Side-chain replacements in an antibody Fv against a bacterial DM2 domain-containing protein

The starting design is an antibody Fv that sits across a bacterial DM2 domain-containing protein, with VH mainly on loops and strands and VL largely against helices. All structures and binding outcomes here are computed predictions, and none comes from an assay.

Target sequence: MAKSTTKTAEKAAPKAAPKDAEKPAAKGKKVAAPKGEGAKPNALQQPLKPSSELAAVVGDAALPRGEVVSKVWEYIKKHNLQNPENKREILADDKLKKVFGKDKCTMFEMNKHLAAHLKSA

Starting design: VH: QVQLVQSGAEVKKPGSSVKVSCKASGGTFTSYLIHWVRQAPGQGLEYLGYIDPKKGETNYNEKFKGRVTITADKSTSTAYMELSSLRSEDTAVYYCARAETRDESGGFDYWGQGTMVTVSS VL: DVVMTQSPLSLPVTLGQPASISCRSSQSLLIYKGINSLYWFQQRPGQSPRRLIYKNSKRASGVPDRFSGSGSGTDFTLKISRVEAEDVGVYYCMQDFGGPVTFGQGTKLEIK

A model of the two together, with the target as the first chain:
């Protein structure tokens, strides 16, 4: 509290899982005092900019992660993209295929794909 | 009446494997995911993974890194969880639980009675 | 993984008094339109967990109406309006929305 300087959010740079992606961009990980990580409430509220692929689904505005996830679910419901025999499974349309990198994914794994398409604004 | 009945307690040596069964009755077996959760003595709950018995598809907690295998036999309405390369830290009560597939937020409504697995030299 | 943090971890309560348990998640559990993928379980001594609340606010079948859930997003509360002797046990929050299923650490409710 004392000072509200904080900050150092961890970058959200997901790696596509390539065997030799190197780059990047490094991650260093230094964490601040109480813990770490990141930073606390600020991290949850920080706007994140969607990739062009995700923006086709949720728009290009920078939004907190929870709002992005909610907008993706609104899209899923609007377009009836859940498997009716297992509503925990999302059957991607052309736009979501570009985000998931495949034809379907479960709720269990979807948020990981979404995180890979978000970065600090 | 819905019921999940698990196999009996087991005592195992480090490095061996255990396979716990979970027989479901009182419902349509292929309409539910079967989850596996464990609880070390005096500790909280820890998730292992699930199977969709209709498709045979599984999803595992990465923490167990290939040591867990979950299977299902539709003809007997029974799910199985096998944990290999046992360590003393795997001593726990292992539970199965089910989740309705037609509701993305209505899971874990019934639990098995638990199976104590003790790993000791 | 979504981290679920409960408070308090130990909750001594006088019979007949209310009790309140907090659960915070490291990510929003709001799916859409007020639906949160948040559960509460009760584990009585020596028993399997029993679902009390799902979707944060819906009571499971057979659960007395003195149990209720509230909150949204990342902050959730389980309330017991009048604690009874059979309420002794450990209470867990859980999410099945983001990544592997994760549980809070548990809150042990006991009668003082």
């Amino acid at each position: 509290m004392a000072k509200s300087t904080t900050k150092t959010a961890e970058k959200a740079a997901p790696k596509a899982a390539p065997k030799d992606a190197e780059k990047p961009a490094a991650k260093g990980k230094k964490v601040a005092a109480p813990k770490g990580e990141g930073a606390k409430p600020n991290a949850l509220q920080q706007p994140l900019k969607p990739s062009s692929e995700l923006a086709a689904v949720v728009g290009d505005a920078a939004l907190p992660r929870g709002e992005v996830v909610s907008k993706v679910w609104e899209y899923i419901k609007k377009h009836n993209l859940q498997n009716p025999e297992n509503k925990r499974e999302i059957l991607a349309d052309d736009k979501l295929k570009k985000v998931f990198g495949k034809d379907k994914c479960t709720m269990f794994e979807m948020n990981k794909h979404l995180a890979a398409h978000l970065k600090s604004a | 009446q819905v019921q999940l009945v698990q196999s009996g307690a087991e005592v195992k040596k480090p490095g061996s494997s255990v396979k716990v069964s979970c027989k479901a009755s009182g419902g349509t077996f292929t309409s539910y995911l079967i989850h596996w959760v464990r609880q070390a003595p005096g500790q909280g709950l820890e998730y292992l993974g699930y199977i969709d018995p209709k498709k045979g598809e599984t999803n595992y907690n990465e923490k167990f890194k290939g040591r867990v295998t979950i299977t299902a036999d539709k003809s007997t309405s029974t799910a199985y969880m096998e944990l290999s390369s046992l360590r003393s830290e795997d001593t726990a009560v292992y539970y199965c639980a089910r989740a309705e597939t037609r509701d993305e937020s209505g899971g874990f409504d019934y639990w098995g009675q638990g199976t104590m697995v003790t790993v000791s030299s | 993984d979504v981290v679920m943090t409960q408070s308090p971890l130990s909750l001594p309560v006088t019979l007949g008094q209310p009790a309140s348990i907090s659960c915070r998640s490291s990510q929003s559990l709001l799916i859409y339109k007020g639906i949160n993928s948040l559960y509460w379980f009760q584990q009585r001594p020596g028993q399997s967990p029993r679902r009390l609340i799902y979707k944060n606010s819906k009571r499971a079948s057979g659960v007395p109406d003195r149990f209720s859930g509230s909150g949204s997003g990342t902050d959730f509360t389980l309330k017991i309006s009048r604690v009874e002797a059979e309420d002794v046990g450990v209470y867990y929050c859980m999410q099945d929305f983001g990544g592997p299923v994760t549980f809070g650490q548990g809150t042990k409710l006991e009668i003082k």

Numbering runs sequentially along each chain. Binder residues are marked VH or VL, and unmarked residues belong to the target. At the start, VH Tyr47, VH Tyr50 and VL Val101 gather around Phe108, while VL Ile31, VL Tyr32 and VL Phe97 lie against Trp73. VH Lys54, VH Lys55 and VH Glu104 form salt bridges with Glu85, Glu89 and Lys77, respectively.

1. Q: VL Ser28 grazes Gly66, and VL Gly98 brushes Phe108 and Asn111. Do the replacements VL S28Y and VL G98E make this a weaker binder?
A: Not weaker; it is predicted to be stronger, in fact, and the variant becomes the incumbent, our best so far. VL Tyr28 rests on Leu44, while VL Glu98 meets Asn111 and forms a salt bridge with Arg65. The pose shifts, adding VL contacts along the Trp73 helix at the cost of some VH contacts. Both nonpolar packing and charge pairing may help, but their shares cannot be separated.

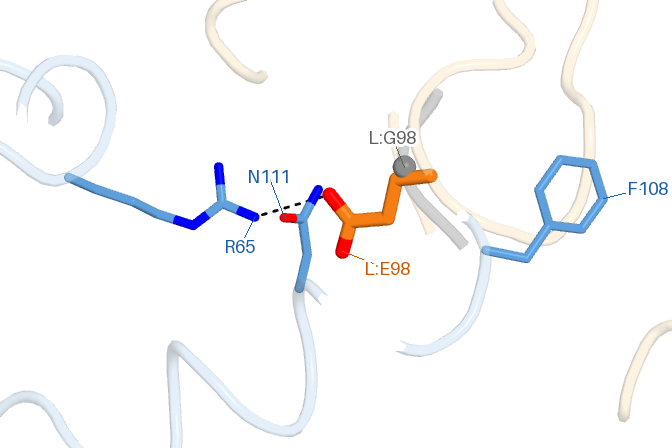
VL G98E is shown beside Arg65, Phe108 and Asn111, with the old residue gray, the new one orange and the target's residues blue. Dashes in these pictures mark polar contacts in a single prediction; the discussion ignores those that don't recur across predictions.

2. Q: VH Asp103 skims Lys87, VL Phe97 lies against Val69 and Asn111, and VL Gly99 hydrogen-bonds to Phe108, backbone to backbone. What happens to affinity with VH D103Q, VL F97L and VL G99L?
A: Predicted affinity falls, and the incumbent stays. VH Gln103 gains a backbone hydrogen bond with Arg88, but VL Leu97 makes only glancing contacts, and VL Leu99 trades the backbone bond for packing against Phe108. Either VL loss could account for the decline.

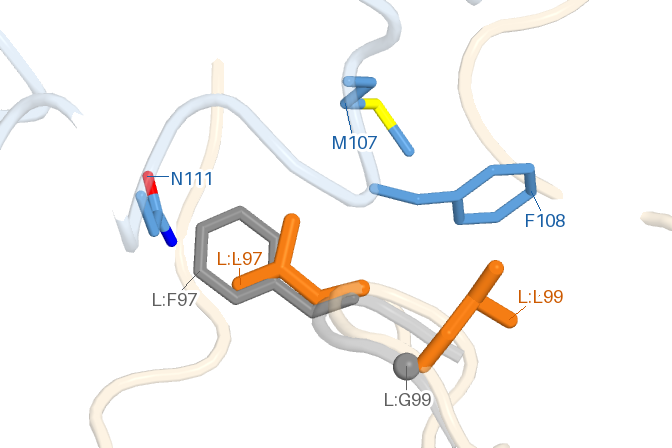
VL F97L and VL G99L are shown with Met107, Phe108 and Asn111.

3. Q: VH Leu33 only just reaches Asn86. Does binding survive VH L33Y intact?
A: Yes, predicted binding is about the same, so the incumbent is kept. The tyrosine hydrogen-bonds to Asn86 and leans on it and Arg88, but VL Tyr39 loses its hydrogen bond to Arg88 as the pose shifts. Gains and losses may cancel.

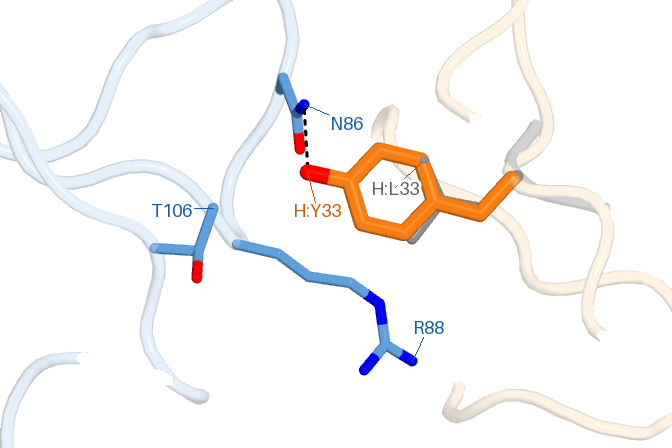
VH L33Y is shown with Asn86, Arg88 and Thr106.

4. Q: Return to VL Gly99 and its backbone bond with Phe108. How does VL G99F alone affect the thermodynamic favourability of binding?
A: Computed favourability goes down, and the glycine stays. The new ring contacts Phe108, but the backbone bond disappears and VH Tyr47 parts from Phe108. As with leucine, a bulky side chain probably holds the backbones apart.

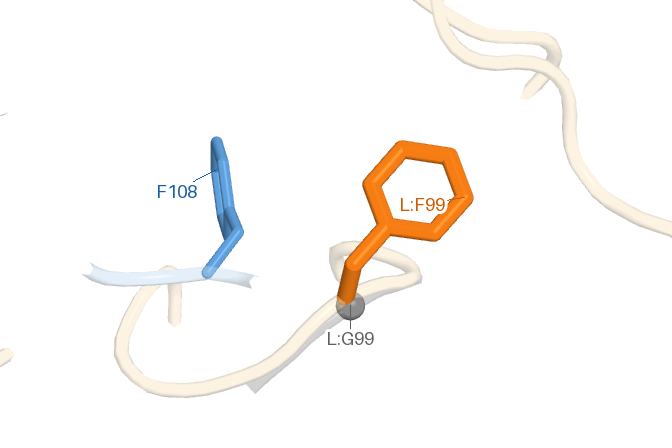
VL G99F is shown beside Phe108.

5. Q: VH Glu57 forms a salt bridge with Lys104 and lies near the like-charged Glu89. Might VH E57W give us a weaker binder?
A: No, a stronger one is predicted, and it becomes the incumbent. The tryptophan hardly touches either residue, but in the shifted pose VH Asp52 hydrogen-bonds to Asn86 and VH Glu104 meets Met107. Relief of repulsion from Glu89 plausibly outweighs the lost salt bridge.

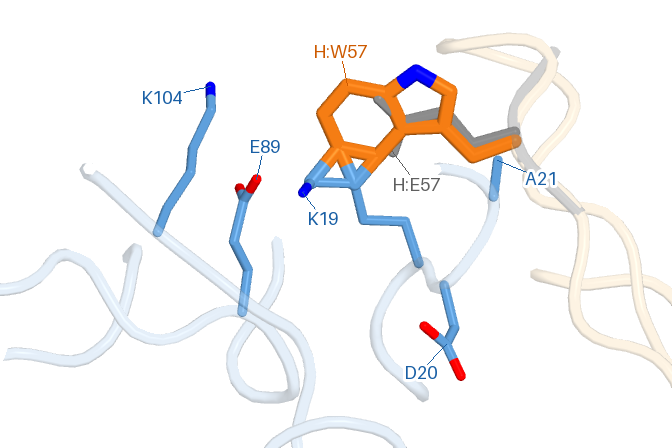
VH E57W is shown with Lys19, Asp20, Ala21, Glu89 and Lys104.

6. Q: VH Glu100 has no consistent target contact, VL Ser37 grazes Met107, and VL Val101 rests on Phe108. What happens to affinity when VH E100Y, VL S37L and VL V101F are introduced?
A: Modelled affinity rises, and all three pass into the new incumbent. The pose is different: VH Tyr100 makes a backbone hydrogen bond with Arg88, VL Leu37 still only grazes Met107, and VL Phe101 lies against Phe108. An aromatic ring may cover Phe108 better than valine does, though no replacement here is tested alone.

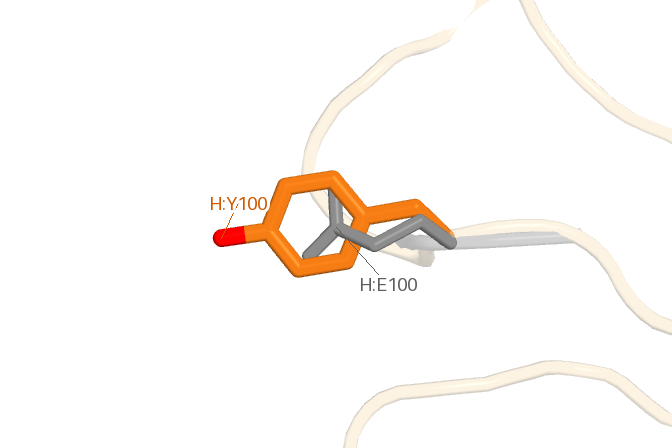
VH E100Y is shown with no target residue near enough to draw.

7. Q: VH Gly107 brushes Arg88, VL Tyr28 covers Leu44 and Gly66, and the VL Gly99 backbone bonds to Phe108 and Lys112. Does binding come through VH G107H, VL Y28A and VL G99A intact?
A: No, it is predicted to weaken greatly, and the incumbent stands. In a changed pose, VH His107 hydrogen-bonds to Arg88 and contacts Phe108. VL Ala28 gives up Leu44 and Gly66, while VL Ala99 keeps the bond to Phe108 but loses that to Lys112. The VL losses are plausible causes, although the histidine may also disturb the fit.

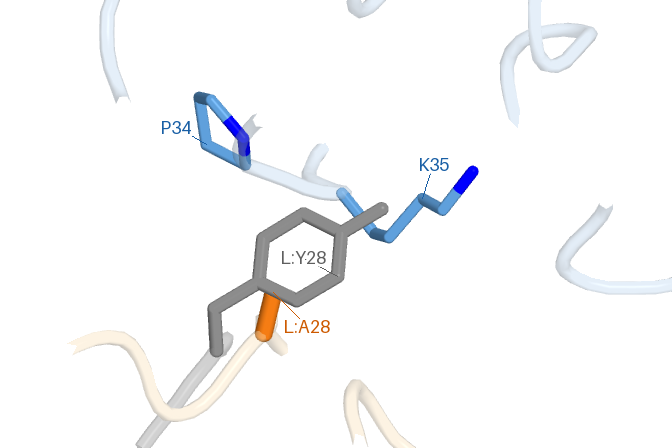
VL Y28A is shown with Pro34 and Lys35.

8. Q: VH Thr101 touches Asn86 and hydrogen-bonds to the backbones of Glu85 and Lys87. VL Tyr32 lies on Trp73 and bonds to Lys77, and VL Glu98 pairs with Arg65. How do VH T101R, VL Y32D and VL E98Y affect the favourability of binding?
A: It goes down sharply in the prediction, so the incumbent remains. No reliable pose emerges, leaving the new contacts unknown. Removing a small hydrogen-bonding side chain, an aromatic ring and a paired charge may undo too much at once.

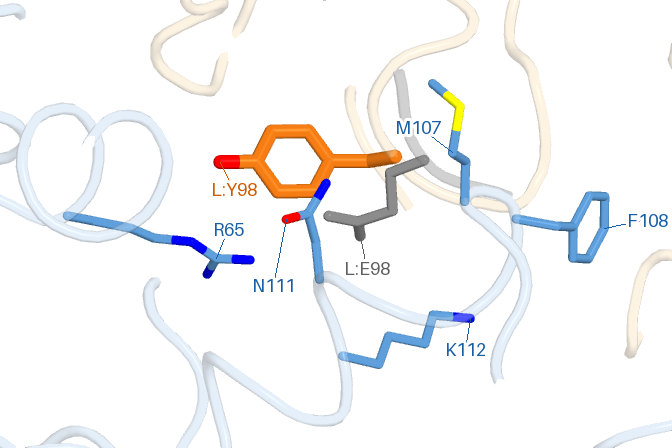
VL E98Y is laid onto the incumbent's pose beside Arg65, Met107, Phe108, Asn111 and Lys112.

9. Q: VH Asn59 hydrogen-bonds to Thr106 and touches Phe108, while VL Tyr28 spans Leu44 and Gly66. Would you expect VH N59F with VL Y28V to make a weaker binder?
A: Yes, a weaker binder is predicted, and neither is kept. The pose changes, VH Phe59 finds no lasting contact, and VL Val28 retains Leu44 without Gly66. The ring may be too large for its site, the valine too short, or both.

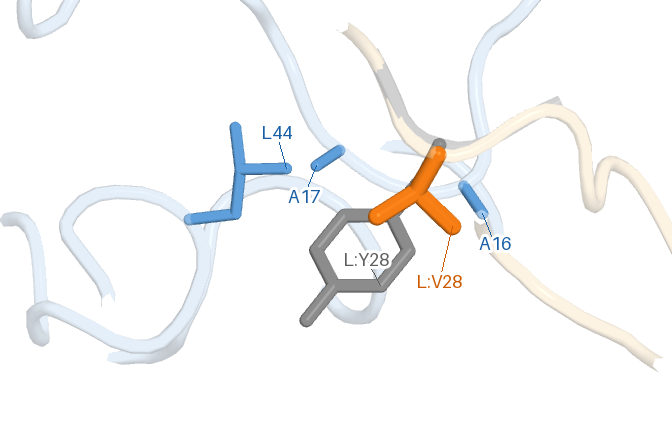
VL Y28V is shown with Ala16, Ala17 and Leu44.

10. Q: VL Ile31 presses on Trp73 and makes a backbone hydrogen bond with Ser70. What does VL I31N do to affinity?
A: Predicted affinity falls steeply, and the isoleucine stays. The asparagine keeps neither contact, and as the pose shifts, VH Tyr47 and VH Asn59 lose hold of Phe108. A polar amide is probably a poor substitute for hydrocarbon against tryptophan, and this contact may help seat the whole Fv.

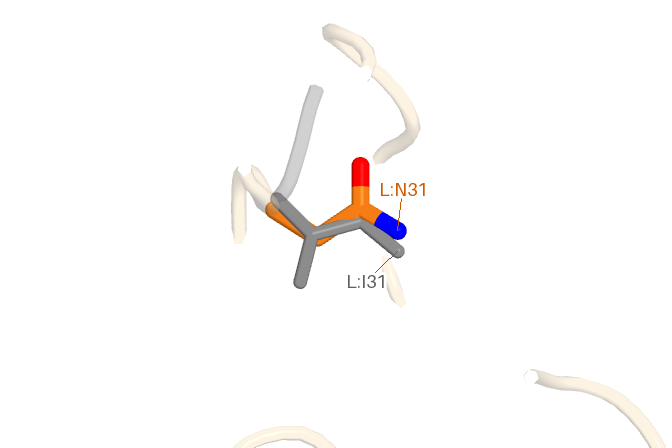
VL I31N is shown with no target residue within drawing range.

11. Q: Consider VH Asn59 again, against Thr106 and Phe108. Does binding survive VH N59Y intact?
A: No, modelled binding weakens, and the incumbent is unchanged. Like phenylalanine, tyrosine makes no stable target contact and comes with a different pose. This suggests that the site lacks room for an aromatic ring.

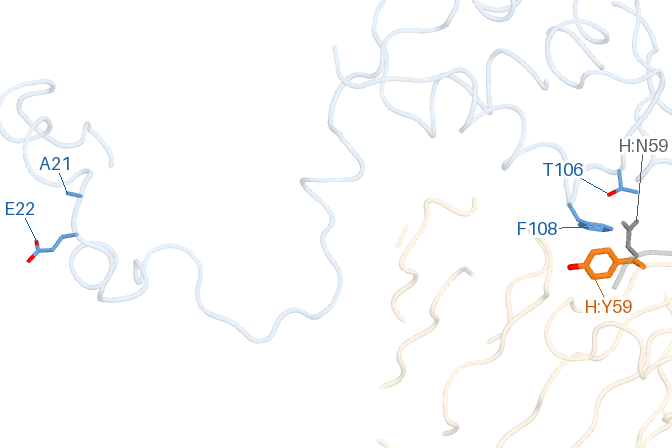
VH N59Y is shown with Ala21, Glu22, Thr106 and Phe108.

12. Q: VL Tyr32 lies against Trp73 and Lys77, hydrogen-bonding to the latter, and VL Phe97 contacts Val69 and Asn111. How is thermodynamic favourability affected by VL Y32F with VL F97R?
A: It is computed to drop a long way, and the incumbent holds. There is no trustworthy pose from which to read contacts. Phenylalanine lacks tyrosine's hydroxyl, and arginine brings positive charge to a partly nonpolar patch near Arg65. The latter seems more disruptive, but this variant cannot assign blame.

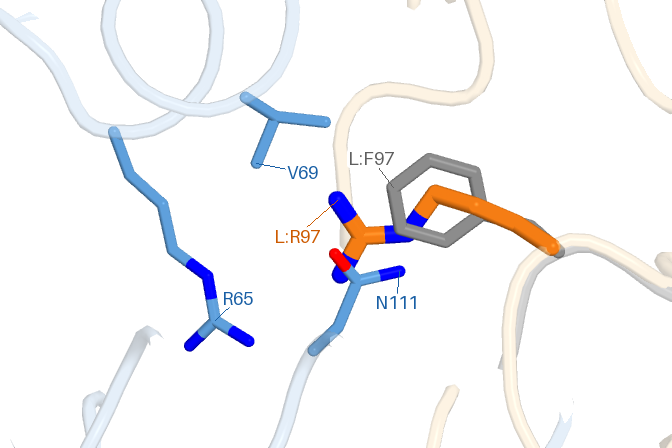
VL F97R is laid onto the incumbent's pose beside Arg65, Val69 and Asn111.

13. Q: VH Ser105 and VH Gly107 both skim Arg88. Can you tell whether VH S105L with VH G107S weakens the binder?
A: Not weaker, just about equivalent in the prediction, so the incumbent is retained. In a different pose, VH Leu105 still scarcely meets Arg88, while VH Ser107 hydrogen-bonds to it. The contacts do not explain why that bond brings no gain.

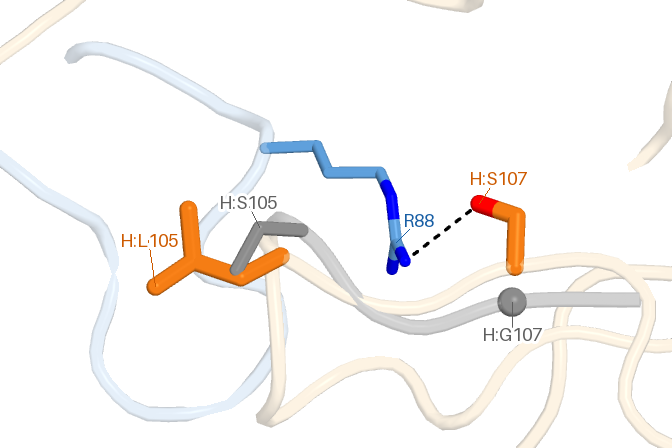
VH G107S and VH S105L are shown beside Arg88.

14. Q: VH Asn59 still bonds to Thr106 and touches Phe108. What happens to affinity with VH N59V?
A: Predicted affinity holds roughly steady, and the incumbent stays. Valine keeps the Phe108 contact without the Thr106 bond, while VH Tyr50 slips off Phe108. Set beside the aromatic replacements, this suggests that compact size matters more here than hydrogen bonding.

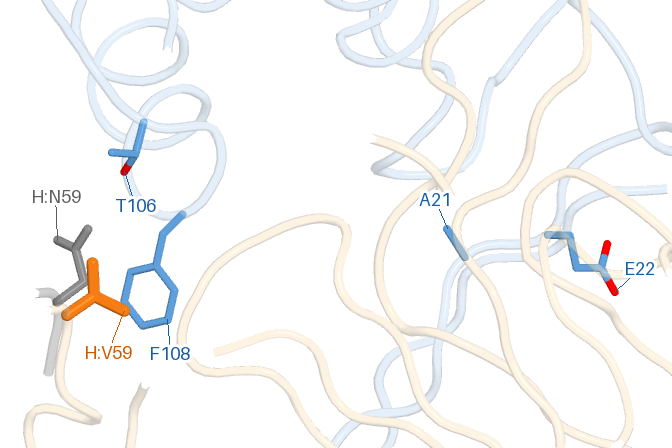
VH N59V is shown with Ala21, Glu22, Thr106 and Phe108.

The best of the series is variant 6, carrying VH E57W, VH E100Y, VL S28Y, VL S37L, VL G98E and VL V101F. It is predicted to bind far better than the start, and its interface is modelled with confidence.

Final design: VH: QVQLVQSGAEVKKPGSSVKVSCKASGGTFTSYLIHWVRQAPGQGLEYLGYIDPKKGWTNYNEKFKGRVTITADKSTSTAYMELSSLRSEDTAVYYCARAYTRDESGGFDYWGQGTMVTVSS VL: DVVMTQSPLSLPVTLGQPASISCRSSQYLLIYKGINLLYWFQQRPGQSPRRLIYKNSKRASGVPDRFSGSGSGTDFTLKISRVEAEDVGVYYCMQDFEGPFTFGQGTKLEIK

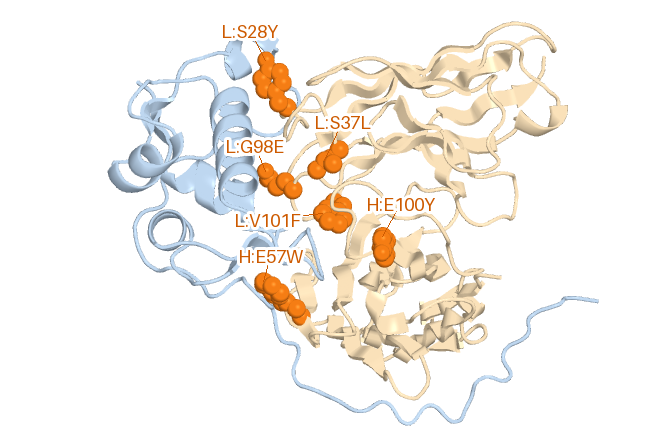
The whole final complex is shown with the target pale blue, the binder pale orange and the side chains that differ from the start as orange spheres.

So what does this target want? The predictions favour nonpolar cover for its aromatic residues: VH Tyr47, VH Tyr50 and VL Phe101 around Phe108, and VL Ile31 and VL Tyr32 on Trp73. The preferred design also has rings at VL 28, against Leu44, and VL 97, against Val69. Close to Phe108, the predictions favour glycine at VL 99, where the backbones meet, and a compact asparagine or valine at VH 59.

Around this core, the favoured design matches charges, pairing VL Glu98 with Arg65, VH Glu104 with Lys77 and VH Lys54 with Glu85. VH Tyr100, VH Thr101 and VH Asp103 follow the Glu85 to Arg88 loop through backbone hydrogen bonds, and the uncharged VH Trp57 settles against Glu22, Glu89 and Lys104.

The predictions argue against bulk at VL 99, aromatic rings at VH 59, a polar amide at VL 31 and, probably, an acid at VH 57. Losing the rings at VL 28, VL 32 or VL 97 also looks unfavourable, though that evidence comes only from combined replacements. Extra side-chain contacts with Arg88 bring no predicted gain in the variants that make them.